Researcher: This site mixes greasy side chains, charged groups and backbone in strands and loops, and a binder must pay for any water it strips from the polar parts. The target is an IDEAL domain-containing protein from Metabacillus fastidiosus: MSQNFIVMKPFAHQIDCFCPDSIHAELLTINKQDIIKMTNECKFVDNNGWYSLIIINDESSFYIANEDLDMYVKQEKIISVLDIELKINYLKFSINQSLDKHDKVSFLKFTKELNDLRVFNTILNTM

The starting antibody Fv is: VH: EVQLVESGGGLVQPDGSLRLSCAVSGYNIINSLGHNWIRQTPGKGLEWVASVNSNGNTYYNPSVKGRITISRDGSKNTFYLQMNSLRAEDTAVYYCAKTTYLDGSLTFTVWGQGTLVTVSS VL: DIQLTQSPSSLSASVGDRVTITCRASKSLYYFSINWLNWYQQKPGRAPKLLIYAASRLKSGVPSRFSGSGSGTHFTLTISSLQPEDFATYYCQQVYSSLLTFGQGTKVEIK

Modeller: All structures and binding outcomes here are predictions from modelled complexes, not measurements. Numbering is sequential along each chain. H: and L: mark the binder's heavy and light chains, and unprefixed residues are the target's. The reference is the best design so far.

Researcher: What do you predict for H:G104D with H:L106F, both in CDR-H3?

Modeller: Probably no change in engagement. H:Asp104 keeps glycine's backbone hydrogen bond with Ser61 and adds a salt bridge to Lys43, while H:Phe106 lies against His24 as leucine does. Lost contacts with Asp21, Ile23 and Ser60 may cancel the gain. The reference stays.

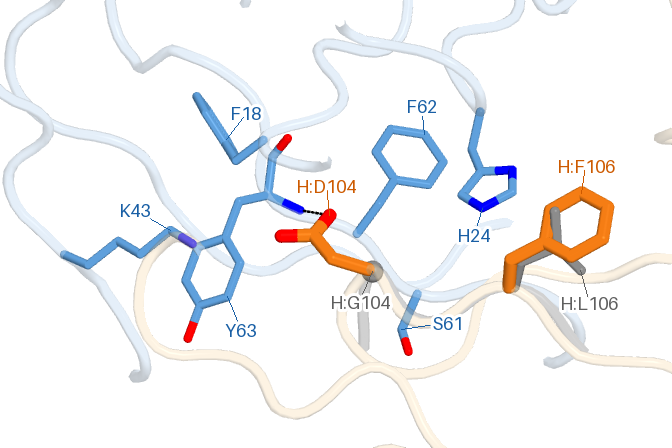
H:G104D and H:L106F near His24, Lys43 and Ser61, with old side chains gray, new ones orange and target residues blue. Each close-up shows one of several predicted models, with close polar atoms joined by dashes; some don't hold up in repeat predictions, and the text doesn't count them.

Researcher: If I introduce H:L33H and H:T100E, does binding go down?

Modeller: Yes, it is predicted to drop. In the reference, H:Leu33 of CDR-H1 rests on Glu26 and Leu28, and H:Thr100 of CDR-H3 on Ser60. The candidate cannot be placed reliably, so its contacts offer no explanation.

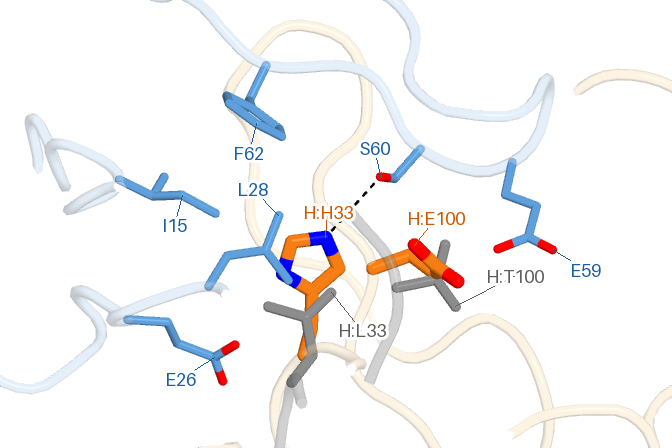
H:L33H and H:T100E near Glu26, Leu28 and Ser60.

Researcher: Would you expect H:S54I with H:Y101N to help?

Modeller: No, I expect them to hinder engagement. Isoleucine lacks the hydroxyl of H:Ser54, which bonds from CDR-H2 to Glu26 and the Leu27 backbone. Asparagine offers less nonpolar surface than H:Tyr101 lays on Ile15 from CDR-H3. Either could matter, but this complex is also too uncertain to interpret.

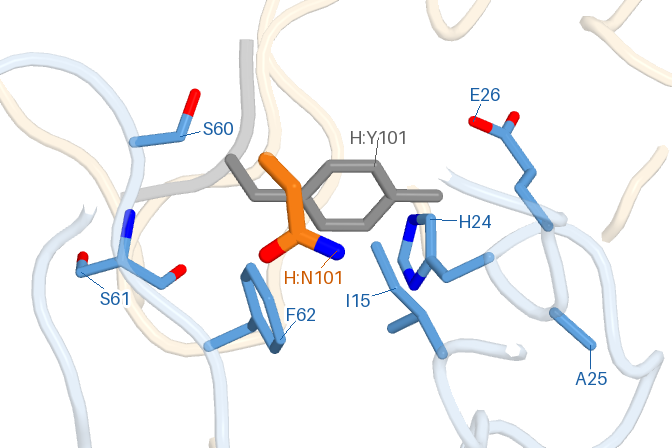
H:Y101N near Ile15, Glu26 and Ser61.

Researcher: Against the reference, does H:D103V with H:S105R improve binding?

Modeller: Yes, predicted binding improves greatly, making this the reference. In CDR-H3, H:Val103 gives up aspartate's side-chain bond to Ser61 and its Leu53 contact, but keeps the backbone bonds and meets Tyr63. Where serine has no steady partner, H:Arg105 reaches Cys19 and bonds to the backbone of Cys17 and Phe18. Shedding a partly buried charge and gaining that reach could both contribute.

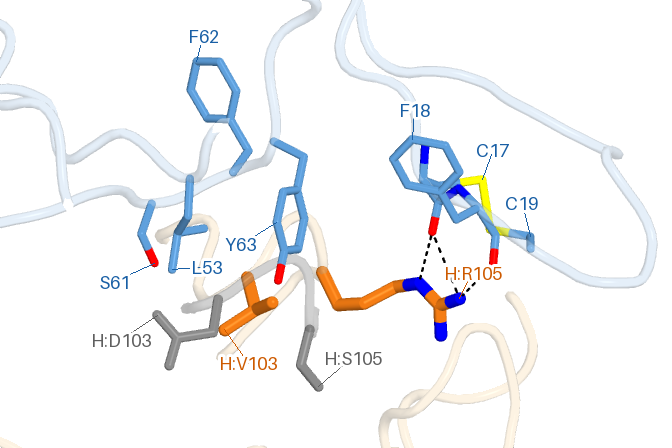
H:D103V and H:S105R near Cys17, Phe18, Cys19, Ser61 and Tyr63.

Researcher: Does the H:T100Y, L:F32V candidate enhance binding?

Modeller: No, it reduces predicted binding. H:Tyr100 trades threonine's hydrogen bond to Ser60 for contact with Glu59. In CDR-L1, L:Phe32 spans Phe18, Lys43, Val45 and Tyr63, whereas valine reaches only the first two. That patch may need a large side chain.

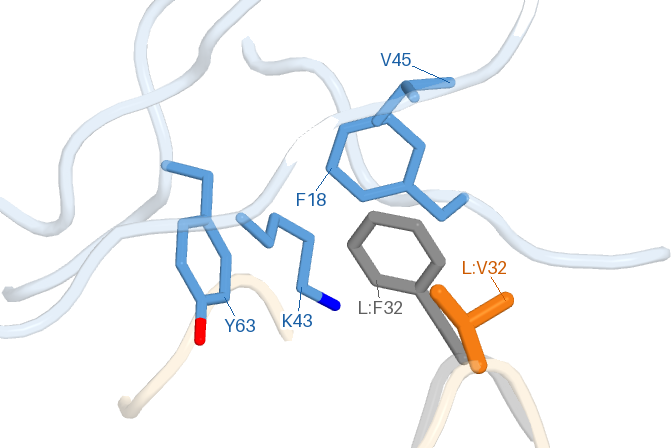
L:F32V near Phe18, Lys43, Val45 and Tyr63.

Researcher: Predict the consequence of H:N55Q with H:Y101V.

Modeller: Probably stronger engagement, so both swaps carry forward. The longer H:Gln55 reaches Leu27 from CDR-H2, where asparagine has no lasting contact. H:Val101 keeps tyrosine's contacts with Ile15, Glu26 and the Ser61 backbone, suggesting the ring is dispensable. The H:Gly34 backbone also gains a bond to Glu26.

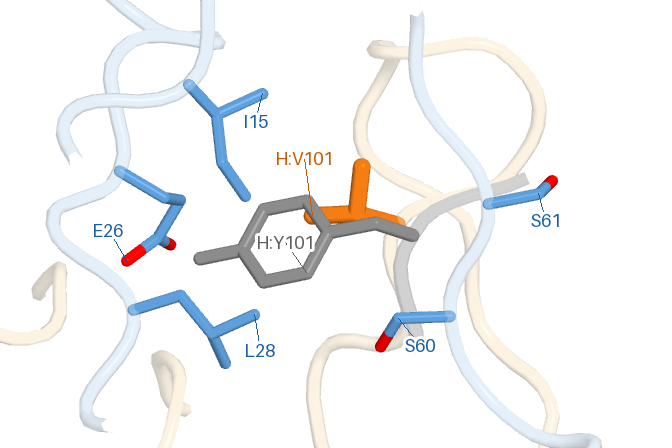
H:Y101V near Ile15, Glu26 and Ser61.

Researcher: Does binding fall with H:S54P and H:V101Y?

Modeller: Yes, the prediction is weaker. Proline has neither a hydroxyl nor a backbone NH, and serine's hydrogen bonds to Glu26 and Leu27 vanish. H:Tyr101 adds bonds to the backbone of His24 and Glu26, but H:Leu33 and H:Gly34 lose Glu26. Disrupting that network plausibly outweighs the additions.

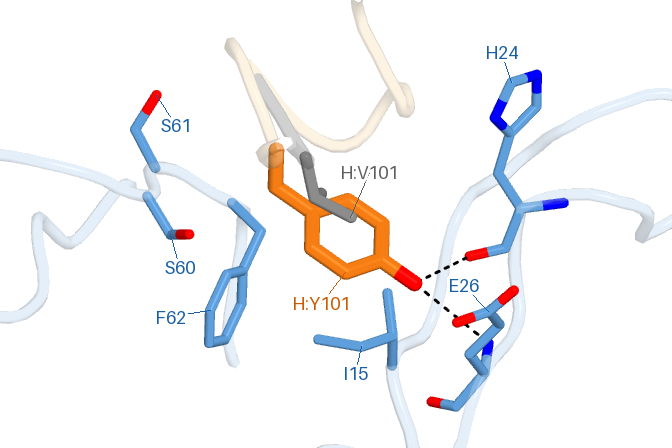
H:V101Y near Ile15, His24, Glu26 and Ser61.

Researcher: Should H:S54L with L:Y31F help engagement?

Modeller: No, modelling suggests they hinder it. H:Leu54 contacts Leu28 but forfeits serine's hydrogen bonds. In CDR-L1, L:Phe31 settles on Phe18 and Cys19, which tyrosine only grazes. Extra nonpolar contact apparently cannot repay leaving polar groups without partners.

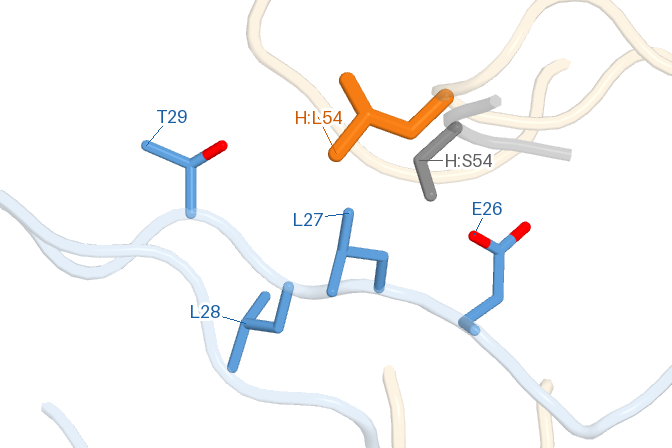
H:S54L near Glu26, Leu27 and Leu28.

Researcher: Is binding any better with H:L106S and L:Y96I?

Modeller: No, it is predicted to be on a par, and the reference stands. H:Ser106 loses leucine's backbone bond to His24 and only skims that loop. In CDR-L3, L:Ile96 is as peripheral to Asp21 as tyrosine. Neither original side chain seems to contribute much.

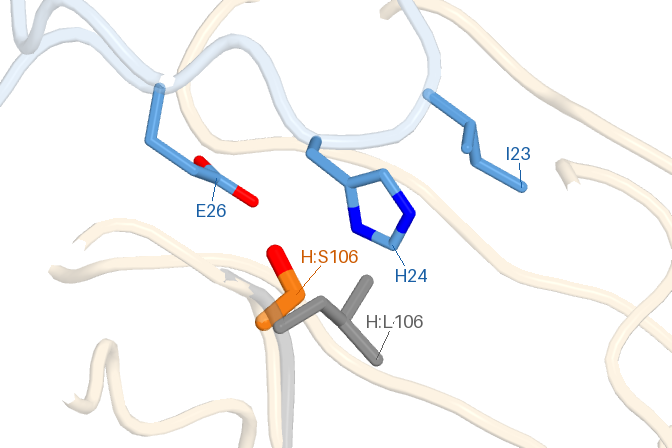
H:L106S near Ile23, His24 and Glu26.

Researcher: Does H:L106I with L:Y31S strengthen binding?

Modeller: Yes, it enhances computed binding and becomes the reference. H:Ile106 keeps the His24 backbone bond and adds side-chain contact with Ile23 and His24, perhaps because its branching fits better. L:Ser31 drops tyrosine's marginal contacts with Phe18 and Cys19, and neighbouring L:Phe32 gains Tyr63. Either swap could be responsible.

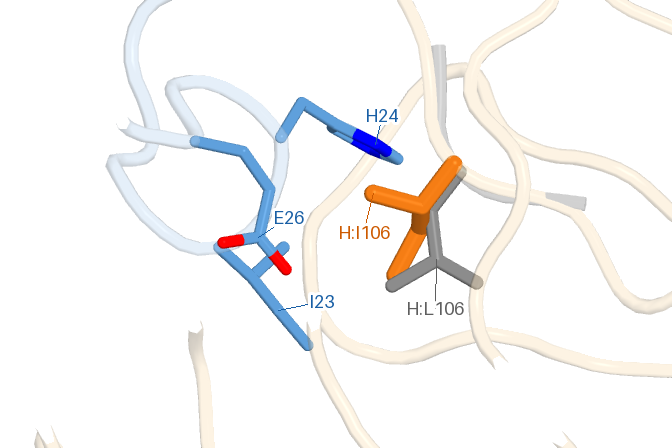
H:L106I near Ile23, His24 and Glu26.

Researcher: What is the likely effect of H:Y59L with L:S98T?

Modeller: Engagement probably stays level, so neither is kept. In CDR-H2, H:Leu59 still covers Ser22 and Ile23 but loses tyrosine's hydrogen bond to Ser22. In CDR-L3, L:Thr98 bonds to Asp21, which serine merely contacts. The changes may offset each other.

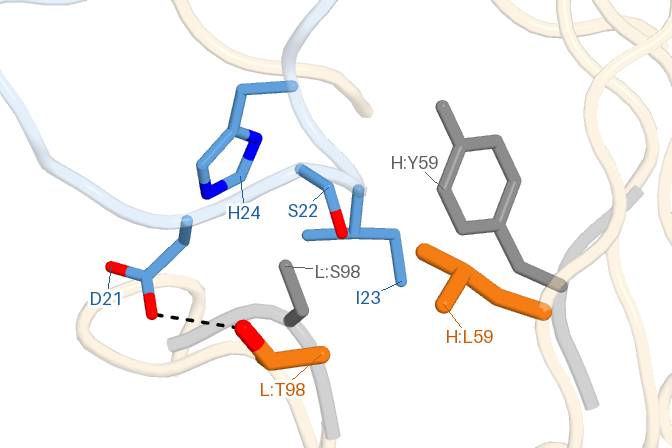
L:S98T and H:Y59L near Asp21, Ser22 and Ile23.

Researcher: If I introduce H:S54L and L:S97R, does binding go down?

Modeller: Yes, it drops in the prediction. In CDR-L3, L:Arg97 exchanges a backbone bond to His24 for a salt bridge with Asp21. Leucine again removes the H:Ser54 hydrogen bonds, this time hardly meeting the target. Its recurrence with a different partner makes it the likelier cause.

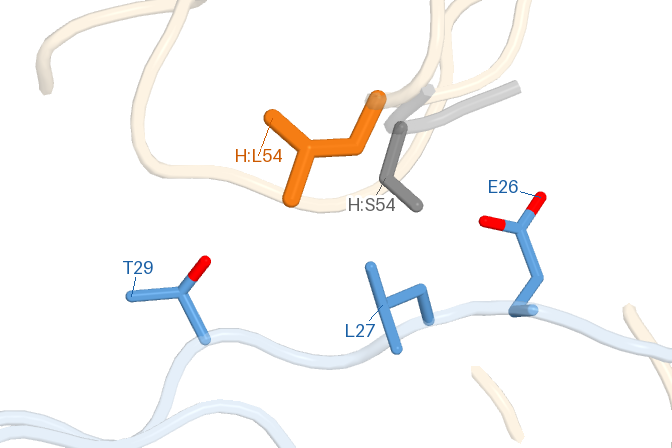
H:S54L near Glu26, Leu27 and Thr29.

Researcher: Would you expect H:Q55F with H:V101W to help?

Modeller: No, I expect them to hinder engagement severely. H:Phe55 contacts Leu27 as glutamine does, and H:Trp101 keeps valine's contacts while bonding to the His24 backbone. Yet H:Leu33 and H:Gly34 lose Glu26, and H:Tyr59 loses its Ser22 bond. The added bulk may displace neighbouring loops.

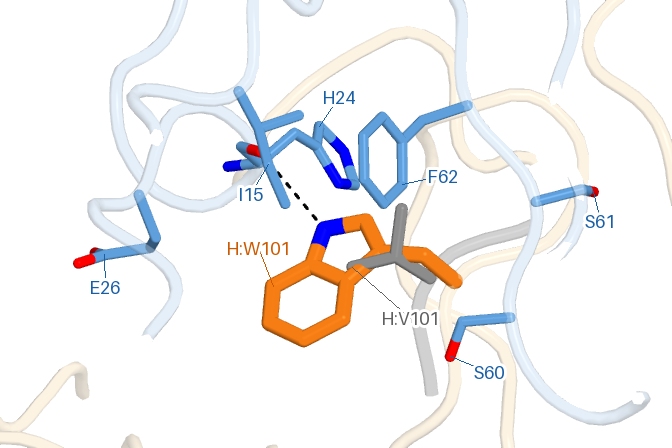
H:V101W near Ile15, His24, Glu26 and Ser61.

Researcher: Compared with the reference, does H:G104L with L:S98T bind better?

Modeller: No, predicted binding declines sharply. H:Leu104 lodges among Cys17, Phe18, Phe62 and Tyr63 but loses glycine's backbone bond with Ser61, while L:Thr98 shifts from Asp21 to His24. The level candidate with H:Asp104 keeps the Ser61 bond, so I suspect its loss rather than any strict need for glycine.

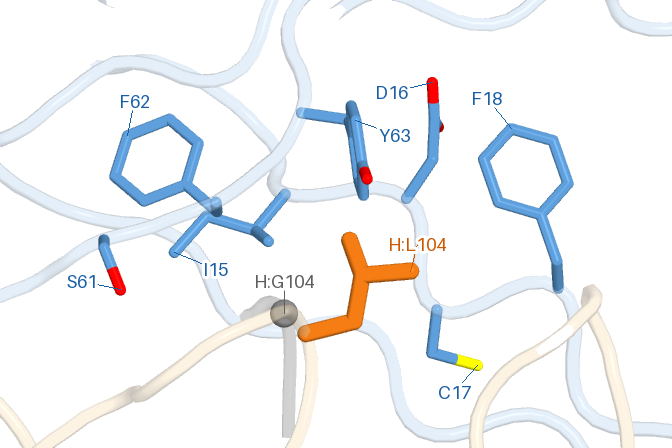
H:G104L near Cys17, Phe18, Ser61, Phe62 and Tyr63.

Researcher: Does the H:V101Y, H:R105S candidate enhance binding?

Modeller: No, it greatly reduces modelled binding. Tyrosine keeps valine's contacts and adds a bond to the His24 backbone, but serine abandons arginine's hold on Cys19 and His24. Contacts with Ser22 and Ile23 also disappear elsewhere. This fits an important role for H:Arg105, though the ring may share the blame.

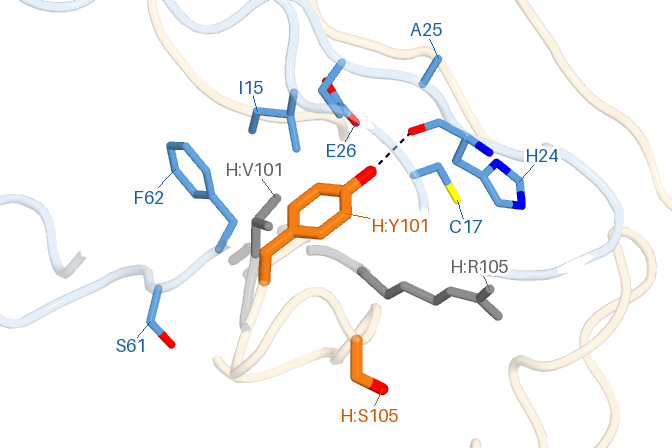
H:V101Y and H:R105S near Ile15, Cys17, His24 and Glu26.

Researcher: Which design comes out best overall?

Modeller: The one carrying H:N55Q, H:Y101V, H:D103V, H:S105R, H:L106I and L:Y31S. It is predicted to bind far better than the start, with a confidently modelled interface. Its sequence is: VH: EVQLVESGGGLVQPDGSLRLSCAVSGYNIINSLGHNWIRQTPGKGLEWVASVNSQGNTYYNPSVKGRITISRDGSKNTFYLQMNSLRAEDTAVYYCAKTTVLVGRITFTVWGQGTLVTVSS VL: DIQLTQSPSSLSASVGDRVTITCRASKSLYSFSINWLNWYQQKPGRAPKLLIYAASRLKSGVPSRFSGSGSGTHFTLTISSLQPEDFATYYCQQVYSSLLTFGQGTKVEIK

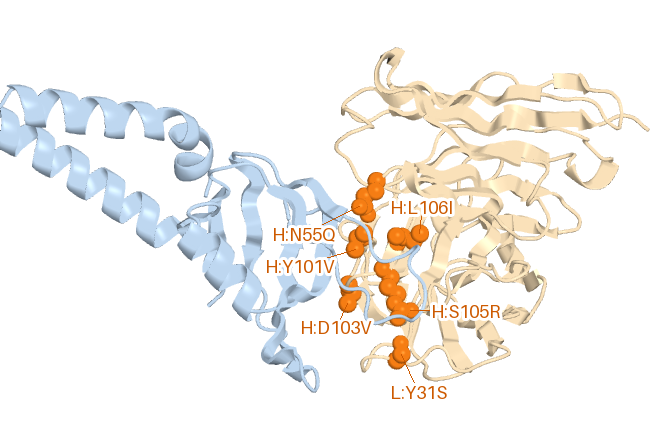
The final complex, with the target pale blue, the binder pale orange and side chains changed from the start as orange spheres.

Researcher: What does this target want from a binder?

Modeller: Every swap comes paired, so individual preferences are inferences. The predictions favor a CDR-H3 that pairs its backbone with Ser61 through H:Val101, H:Val103 and H:Gly104, with compact nonpolar side chains at the first two. They favor the long H:Arg105 against Cys19 and His24, and the branched H:Ile106 against Ile23 and His24.

Around that core, they favor the small hydroxyl side chain of H:Ser54 for Glu26 and Leu27, supported by H:Leu33 and H:Gln55, and the aromatic L:Phe32 across Phe18, Val45 and Tyr63. They argue against nonpolar replacements for H:Ser54, large rings in place of H:Val101, shortening H:Arg105, and gaining side-chain contacts at the cost of backbone pairing with Ser61.